Changing an antibody at its interface with EAF3

Our target comes from the chromatin modification-related protein EAF3 of Eurotiomycetidae: MPPQKQMYQKDEVVLCFHHDILYDAKILDSRLESPEDKNSLYEYRVHYKGWKHTWDDWVSQDRLRKYTEENKELASTLRRQAEAAMRSRTKSGKKKQLI

Our starting binder is an antibody Fv: VH: EVQLVQSGPELKKPGASVKVSCKASGYDITKNNLNWVRQAPGQGLEWMGWIDTYTGKPTYADDFKGRFVFSLDTSVSTAYLQISSLKAEDTAVYYCERVSFDYNWGQGTLVTVSS VL: DIQVTQSPSSLSASVGDRVTITCITSTDVGKFLNWYQQKPGKVPKLLISGASNLQPGVPSRFSGSGSGTDFTLTISSLQPEDVATYYCLQEEEETDTFGQGTKVEIK

The two are predicted to dock like this:
Amino acid sequence: MPPQKQMYQKDEVVLCFHHDILYDAKILDSRLESPEDKNSLYEYRVHYKGWKHTWDDWVSQDRLRKYTEENKELASTLRRQAEAAMRSRTKSGKKKQLI
Amino acid sequence: EVQLVQSGPELKKPGASVKVSCKASGYDITKNNLNWVRQAPGQGLEWMGWIDTYTGKPTYADDFKGRFVFSLDTSVSTAYLQISSLKAEDTAVYYCERVSFDYNWGQGTLVTVSS
Amino acid sequence: DIQVTQSPSSLSASVGDRVTITCITSTDVGKFLNWYQQKPGKVPKLLISGASNLQPGVPSRFSGSGSGTDFTLTISSLQPEDVATYYCLQEEEETDTFGQGTKVEIK
Repeated sequence: MPPQKQMYQKDEVVLCFHHDILYDAKILDSRLESPEDKNSLYEYRVHYKGWKHTWDDWVSQDRLRKYTEENKELASTLRRQAEAAMRSRTKSGKKKQLI
Repeated sequence: EVQLVQSGPELKKPGASVKVSCKASGYDITKNNLNWVRQAPGQGLEWMGWIDTYTGKPTYADDFKGRFVFSLDTSVSTAYLQISSLKAEDTAVYYCERVSFDYNWGQGTLVTVSS
Repeated sequence: DIQVTQSPSSLSASVGDRVTITCITSTDVGKFLNWYQQKPGKVPKLLISGASNLQPGVPSRFSGSGSGTDFTLTISSLQPEDVATYYCLQEEEETDTFGQGTKVEIK
């Protein structure tokens, strides 16, 4: 296989999966997953926007998505689906006075 | 399988030092940061701070600035908590916790400080 | 550091009772508040993250609500295995803060 190229750069704004949700994130650093392997992919240090730095994480490339309109739409869709699931669970498992 | 395995219980006199270890297995210790939490006997949980396991930089809660030192040895996949000038009030169970979706906790290390 | 005040410090209730536990933070923490359960001799177990997100394997009788400064953990129908001490944790800033804990017992 040809040598792998670094797909994301330091300070690049990206989308990163955290559980099943895509979050805005920023690339802090990169490294080879397996430095001894000439075919190694890169992994990336990320900061999730709005989260404290204790959650900074080294993630594999497959958790990252480019910050494109298509991927931002996907992130919004995933977020709305998660919110709808929470509201449905709340309605079925919680008593409300009215409405 | 991700595990955080801590060192065994310690019995110390006031003024001594102790070093608690937290060995990570099942993942690269540099992947996720670690919290340190303590619990005195019969008392609640206290968050002590965290260590950036990639840079080795610790951050301490206000009450734990001074005698408490977090450190890391990635060559043996182990984080450490060192407590110097031990006081009776340091008697507690000390936990390490991986900051991740899975929320892995070590089993805890009892440090007893008595004259 | 953000202060967290948890109430009550202890309670005793019958099996089947609805139990509520409250945490109030000194500043707005958004949704960055977790709830933990700790049984004697055990490590703490995360029940709820982000104020209201029930963790996998946690019974549906547990629920969380609130945002900002006022948060509630509810057990809709207390069971014998729910005897434990419960803690909230704020994690909005670089430093976290646990509440003092609520010991829950069966009458």

Binder residues carry H: or L: for the heavy or light chain, numbered sequentially along each, and unprefixed residues belong to the target. The structures are all modeled, so every effect on binding is a prediction rather than a measurement.

The site centers on the target's stretch from G50 to W58, which includes a short helical turn at H53, T54 and W55. Strands contribute the charged D29, R31, E43 and R45, while H18 and H19 offer a pair of histidines. We compare each variant with the incumbent, the best design up to that point.

If you make H:F101K in CDR-H3, predicted binding goes up sharply. The phenylalanine lies against H18, H19 and W55. The lysine keeps only H19, while H:Y54 gains contact with R45. Losing aromatic packing hardly explains such a gain, though a flexible, polar side chain may suit this spot better. This variant becomes the incumbent.

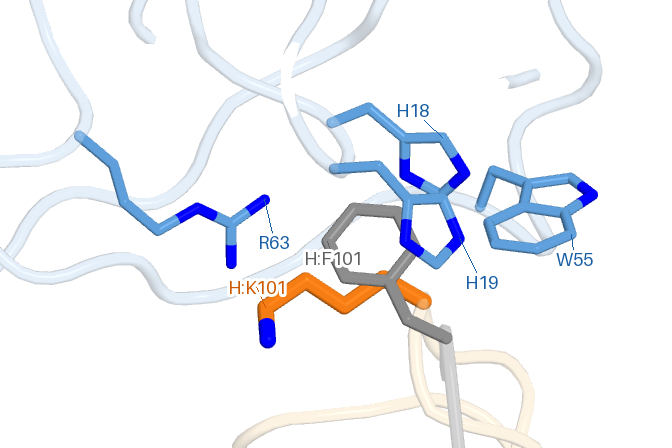
H:F101K near H18, H19, W55 and R63, with the old side chain in gray, the new one in orange and target residues in blue. Dashes in these pictures mark polar contacts in a single prediction; the description keeps to bonds found in a majority of the models.

H:K31Q, in CDR-H1, is predicted to be strongly unfavorable for binding. In the incumbent, this lysine forms a salt bridge with E43, rests against W58 and shares a backbone hydrogen bond with it. With glutamine, the complex cannot be modeled reliably. Glutamine is polar but uncharged, so the lost salt bridge is a plausible cause.

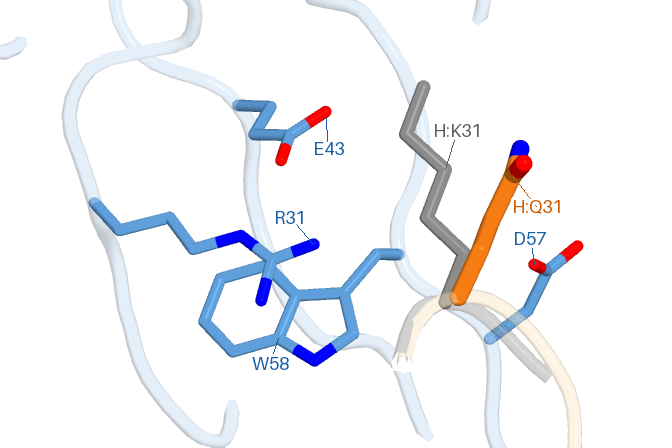
H:K31Q with the target's R31, E43, D57 and W58.

With H:Y54Q introduced in CDR-H2, computed affinity falls steeply. The tyrosine hydrogen-bonds to D29 and leans on R45 and W58. Glutamine keeps the D29 bond and the W58 contact, even adding a hydrogen bond to W58, and the CDR-H1 backbone picks up bonds to R45. What disappears is the packing against R45, and the extra hydrogen bonds apparently do not make up for it.

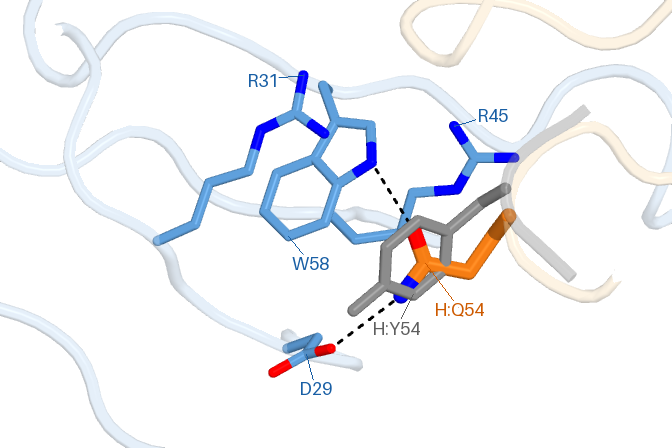
H:Y54Q with D29, R31, R45 and W58.

If you make H:T30Q+H:Y103M, modeled binding goes down a long way. The CDR-H1 threonine hydrogen-bonds to R31, and the CDR-H3 tyrosine sits against W55. Replacing both leaves no dependable model of the complex. Either loss could matter, and we cannot divide the blame.

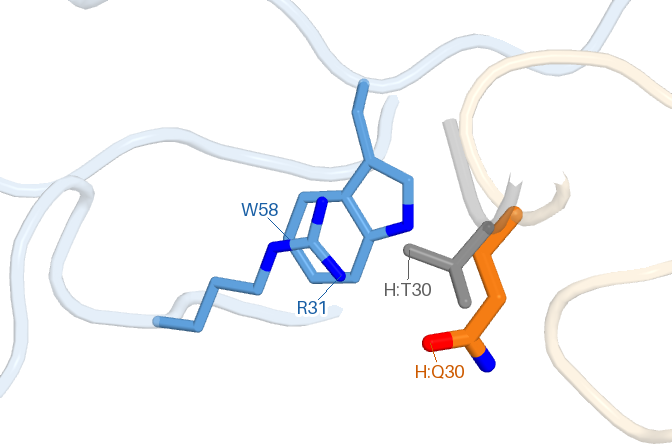
H:T30Q with the target's R31 and W58.

H:D52E, in CDR-H2, is unfavorable for predicted binding. Both acids form a salt bridge with R45, but the longer glutamate also comes close to the negative D56. H:Y54 loses its packing against R45, although the H:K31 backbone gains a bond to that arginine. Repulsion and the disturbed packing may both contribute.

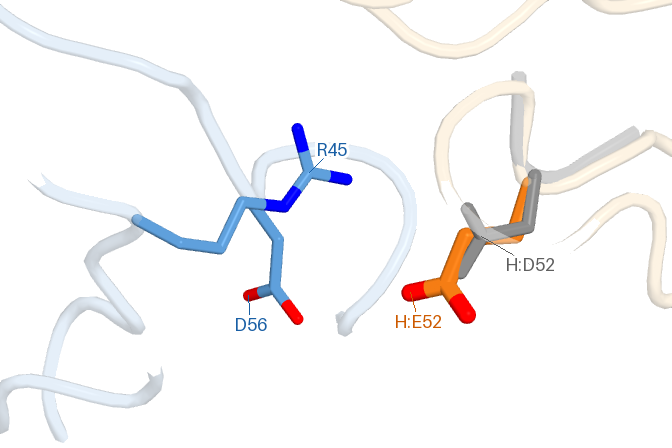
H:D52E with R45 and D56.

With H:D52S introduced, expected affinity holds about steady. Serine gives up the R45 salt bridge and makes no lasting target contact. Its neighbors adjust: H:K31 trades its packing against W58 for hydrogen bonds involving R45 and W58, and H:Y54 settles against D29. The salt bridge therefore seems dispensable, with a short side chain mattering more than charge. The incumbent keeps its aspartate.

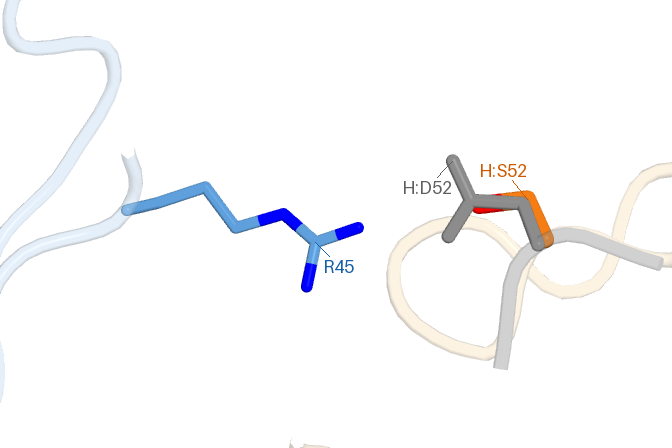
H:D52S with R45.

If you make H:K31Y, predicted binding drops sharply. A tyrosine might in principle stack with W58, but it cannot replace lysine's salt bridge to E43, and no trustworthy arrangement of the complex emerges. Taken with glutamine, this suggests that the position needs its positive charge.

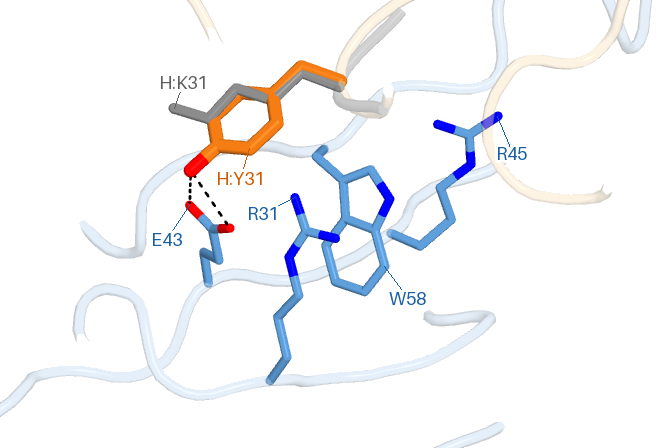
H:K31Y with the target's R31, E43, R45 and W58.

L:K31F+L:F32M, in CDR-L1, is computed to be favorable for binding. Neither lysine nor phenylalanine at L:31 has a persistent target contact. At L:32, the phenylalanine only grazes G50, whereas the flexible methionine reaches I99 at the target's C terminus. That hydrophobic contact may help, but neither change is tested alone. Both enter the incumbent.

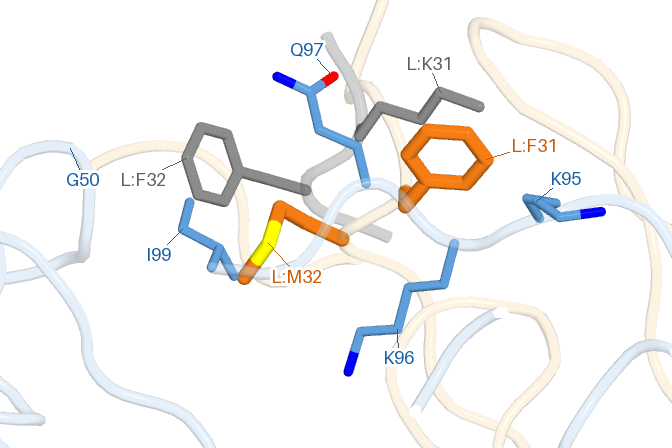
L:K31F+L:F32M with G50, K95, K96, Q97 and I99.

With L:F31D introduced, modeled affinity falls. Neither side chain holds on to the target, yet the binder shifts its position. The residue appears to matter indirectly, in a way the contacts do not explain. We keep the phenylalanine.

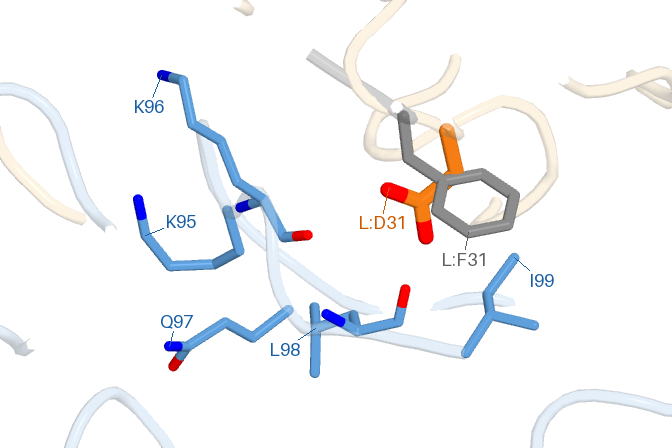
L:F31D with the target's K95, K96, Q97, L98 and I99.

If you make H:D28F in CDR-H1, expected binding goes down substantially. The aspartate forms a salt bridge with R31, while the phenylalanine finds no stable partner, and H:K31 also loses its packing against W58. The acid probably helps anchor this loop on the target's charged strands.

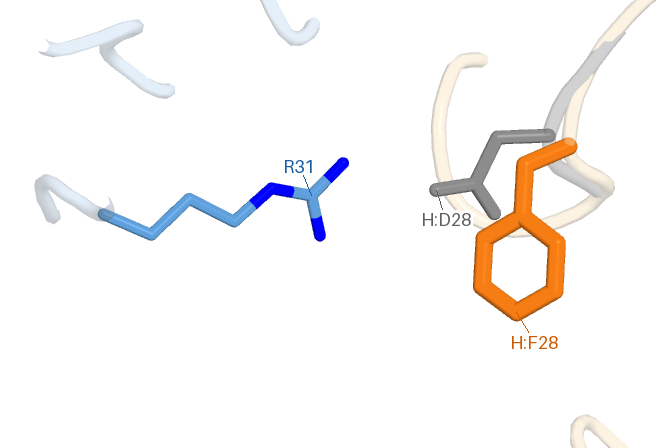
H:D28F with the target's R31.

H:N33V, also in CDR-H1, is highly unfavorable for predicted binding. The asparagine hydrogen-bonds to R45 and to the backbone of H53 and T54, and it fits against T54. Valine is similar in size, but its side chain can make none of those bonds, which likely explains why the model no longer places the binder with confidence.

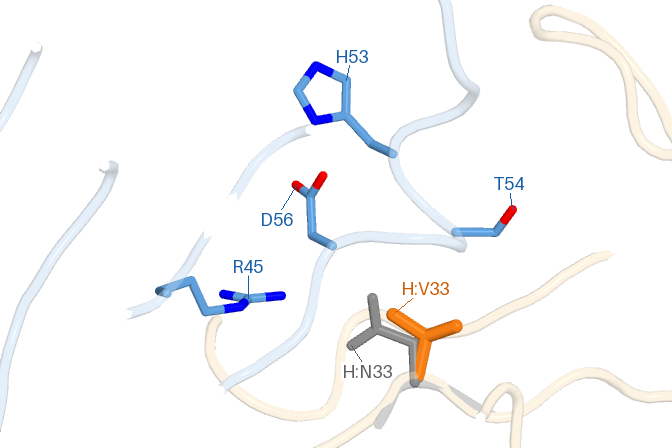
H:N33V with R45, H53, T54 and D56.

With H:W50L introduced in CDR-H2, computed affinity falls heavily. The tryptophan lies across H53 and T54 in the helical turn. With leucine, the bound arrangement becomes uncertain, presumably because a smaller, branched side chain cannot supply that broad, flat surface.

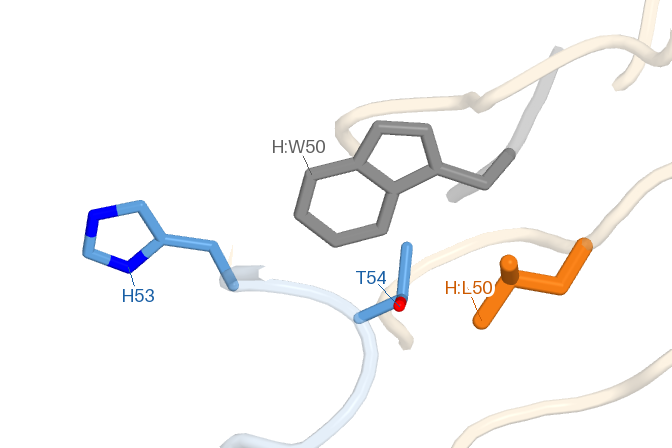
H:W50L with H53 and T54.

If you make L:G50H in CDR-L2, predicted binding goes up. Glycine has no side chain and no regular contact here, while histidine sets its ring against both W51 and W55. That aromatic packing seems to outweigh any cost of H:K101 now lying near the positive R63. The histidine joins the incumbent.

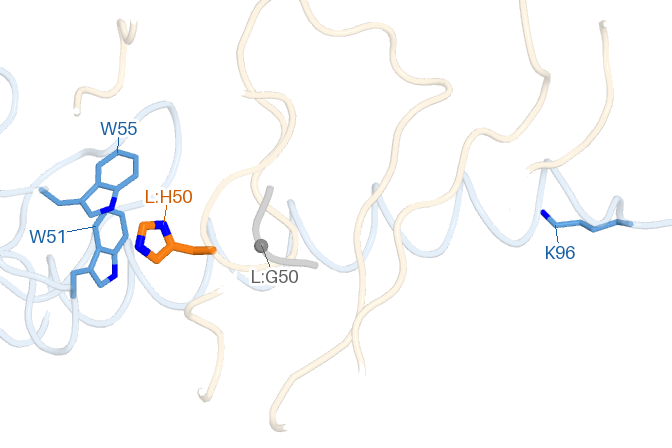
L:G50H with W51, W55 and K96.

H:Y54T is roughly neutral for modeled binding. Threonine loses tyrosine's hydrogen bond and packing with D29, but it stays against R45 and W58 and hydrogen-bonds to W58. Recall that glutamine, in an earlier incumbent, keeps the D29 bond but loses the R45 packing. Contact with R45 thus looks more important than either the ring or D29. The tyrosine stays.

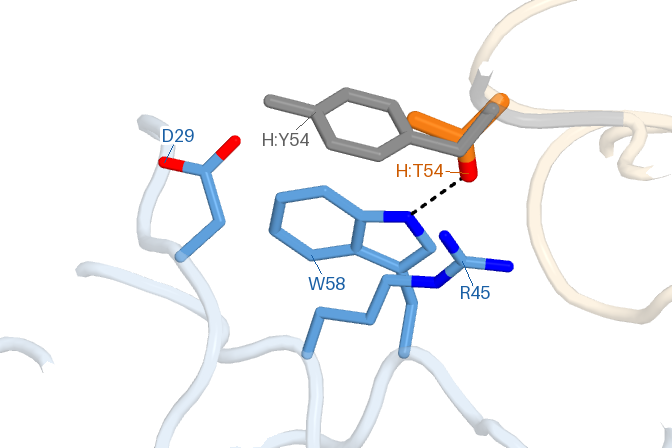
H:Y54T with D29, R45 and W58.

With H:K101F introduced, restoring the starting residue, expected affinity falls. The lysine by now touches H18, H19 and R63. Phenylalanine keeps both histidines, swaps R63 for W55 and removes a close pairing of like charges. That sounds helpful, so the contacts again leave the result unexplained, but lysine is preferred in both backgrounds.

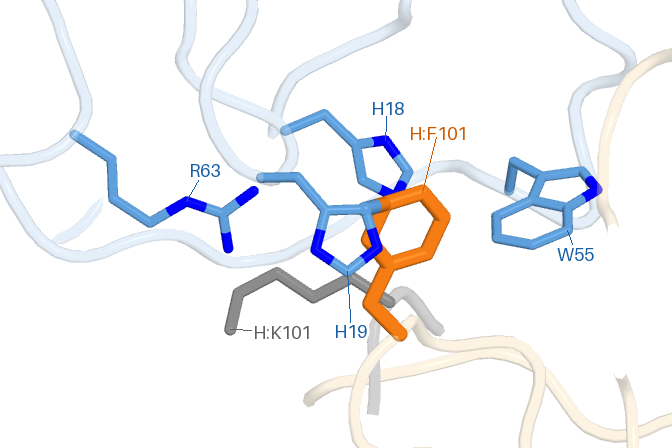
H:K101F with H18, H19, W55 and R63.

If you make H:W50F, computed binding goes down. The smaller ring still meets T54 but no longer reaches H53, and a new contact between L:E91 and W55 does not compensate. Considering leucine as well, we can infer that an aromatic ring helps and that tryptophan's breadth is needed to span both residues.

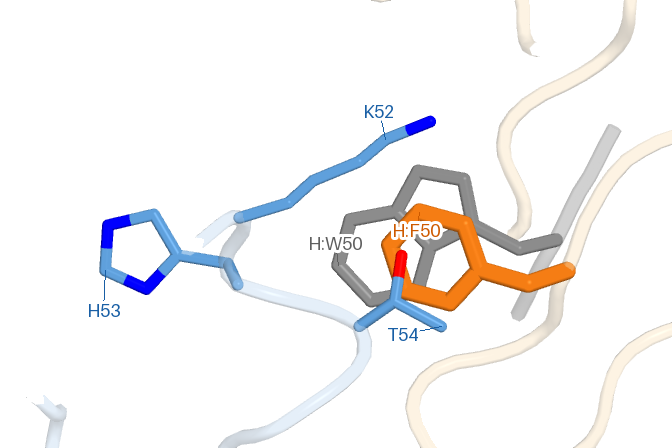
H:W50F with K52, H53 and T54.

L:P56Q, in CDR-L2, is predicted to be about neutral for binding. Proline rests against H19, whereas glutamine only brushes it, and the neighboring L:Q55 gains a hydrogen bond to that histidine. The exchange seems to balance out, and the incumbent stands.

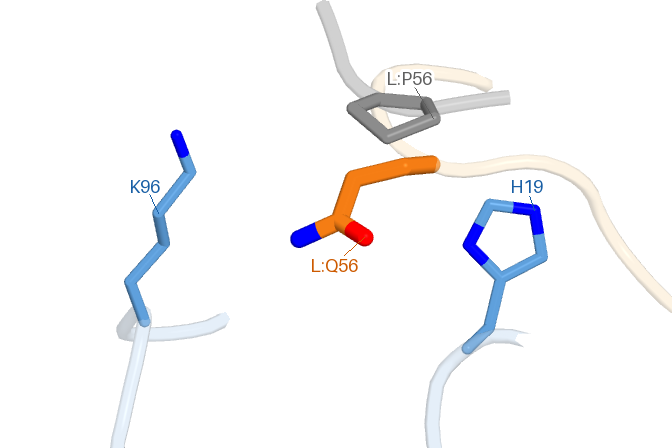
L:P56Q with H19 and K96.

The best design overall carries H:F101K+L:K31F+L:F32M+L:G50H: VH: EVQLVQSGPELKKPGASVKVSCKASGYDITKNNLNWVRQAPGQGLEWMGWIDTYTGKPTYADDFKGRFVFSLDTSVSTAYLQISSLKAEDTAVYYCERVSKDYNWGQGTLVTVSS VL: DIQVTQSPSSLSASVGDRVTITCITSTDVGFMLNWYQQKPGKVPKLLISHASNLQPGVPSRFSGSGSGTDFTLTISSLQPEDVATYYCLQEEEETDTFGQGTKVEIK

It is predicted to bind far better than the starting antibody, and its interface is modeled with confidence. In this complex, L:M32 lies against W51 rather than I99, so we should not make too much of the C-terminal contact.

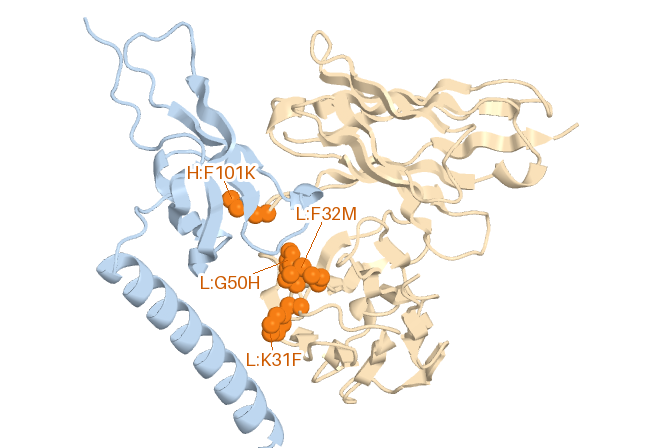
The whole final complex, with the target in pale blue, the binder in pale orange and side chains that differ from the start as orange spheres.

So what does this target want from a binder? The predictions favor complementary charges in CDR-H1, with an acid at H:28 for R31 and a lysine at H:31 for E43. At the helical turn, they favor the hydrogen-bonding asparagine at H:33 and the broad tryptophan at H:50. H:54 should pack against R45 and W58, as tyrosine and threonine both do, and H:52 should stay short, as aspartate or serine. They also favor lysine over phenylalanine at H:101, a histidine at L:50 to meet W51 and W55, and phenylalanine at L:31 paired with methionine at L:32. L:56 tolerates either proline or glutamine.

The same predictions argue against removing the CDR-H1 charges, making H:33 hydrophobic, shrinking H:50, extending the H:52 acid toward D56, or placing glutamine at H:54 or aspartate at L:31. They also favor keeping H:T30 and H:Y103, although those are only tested together.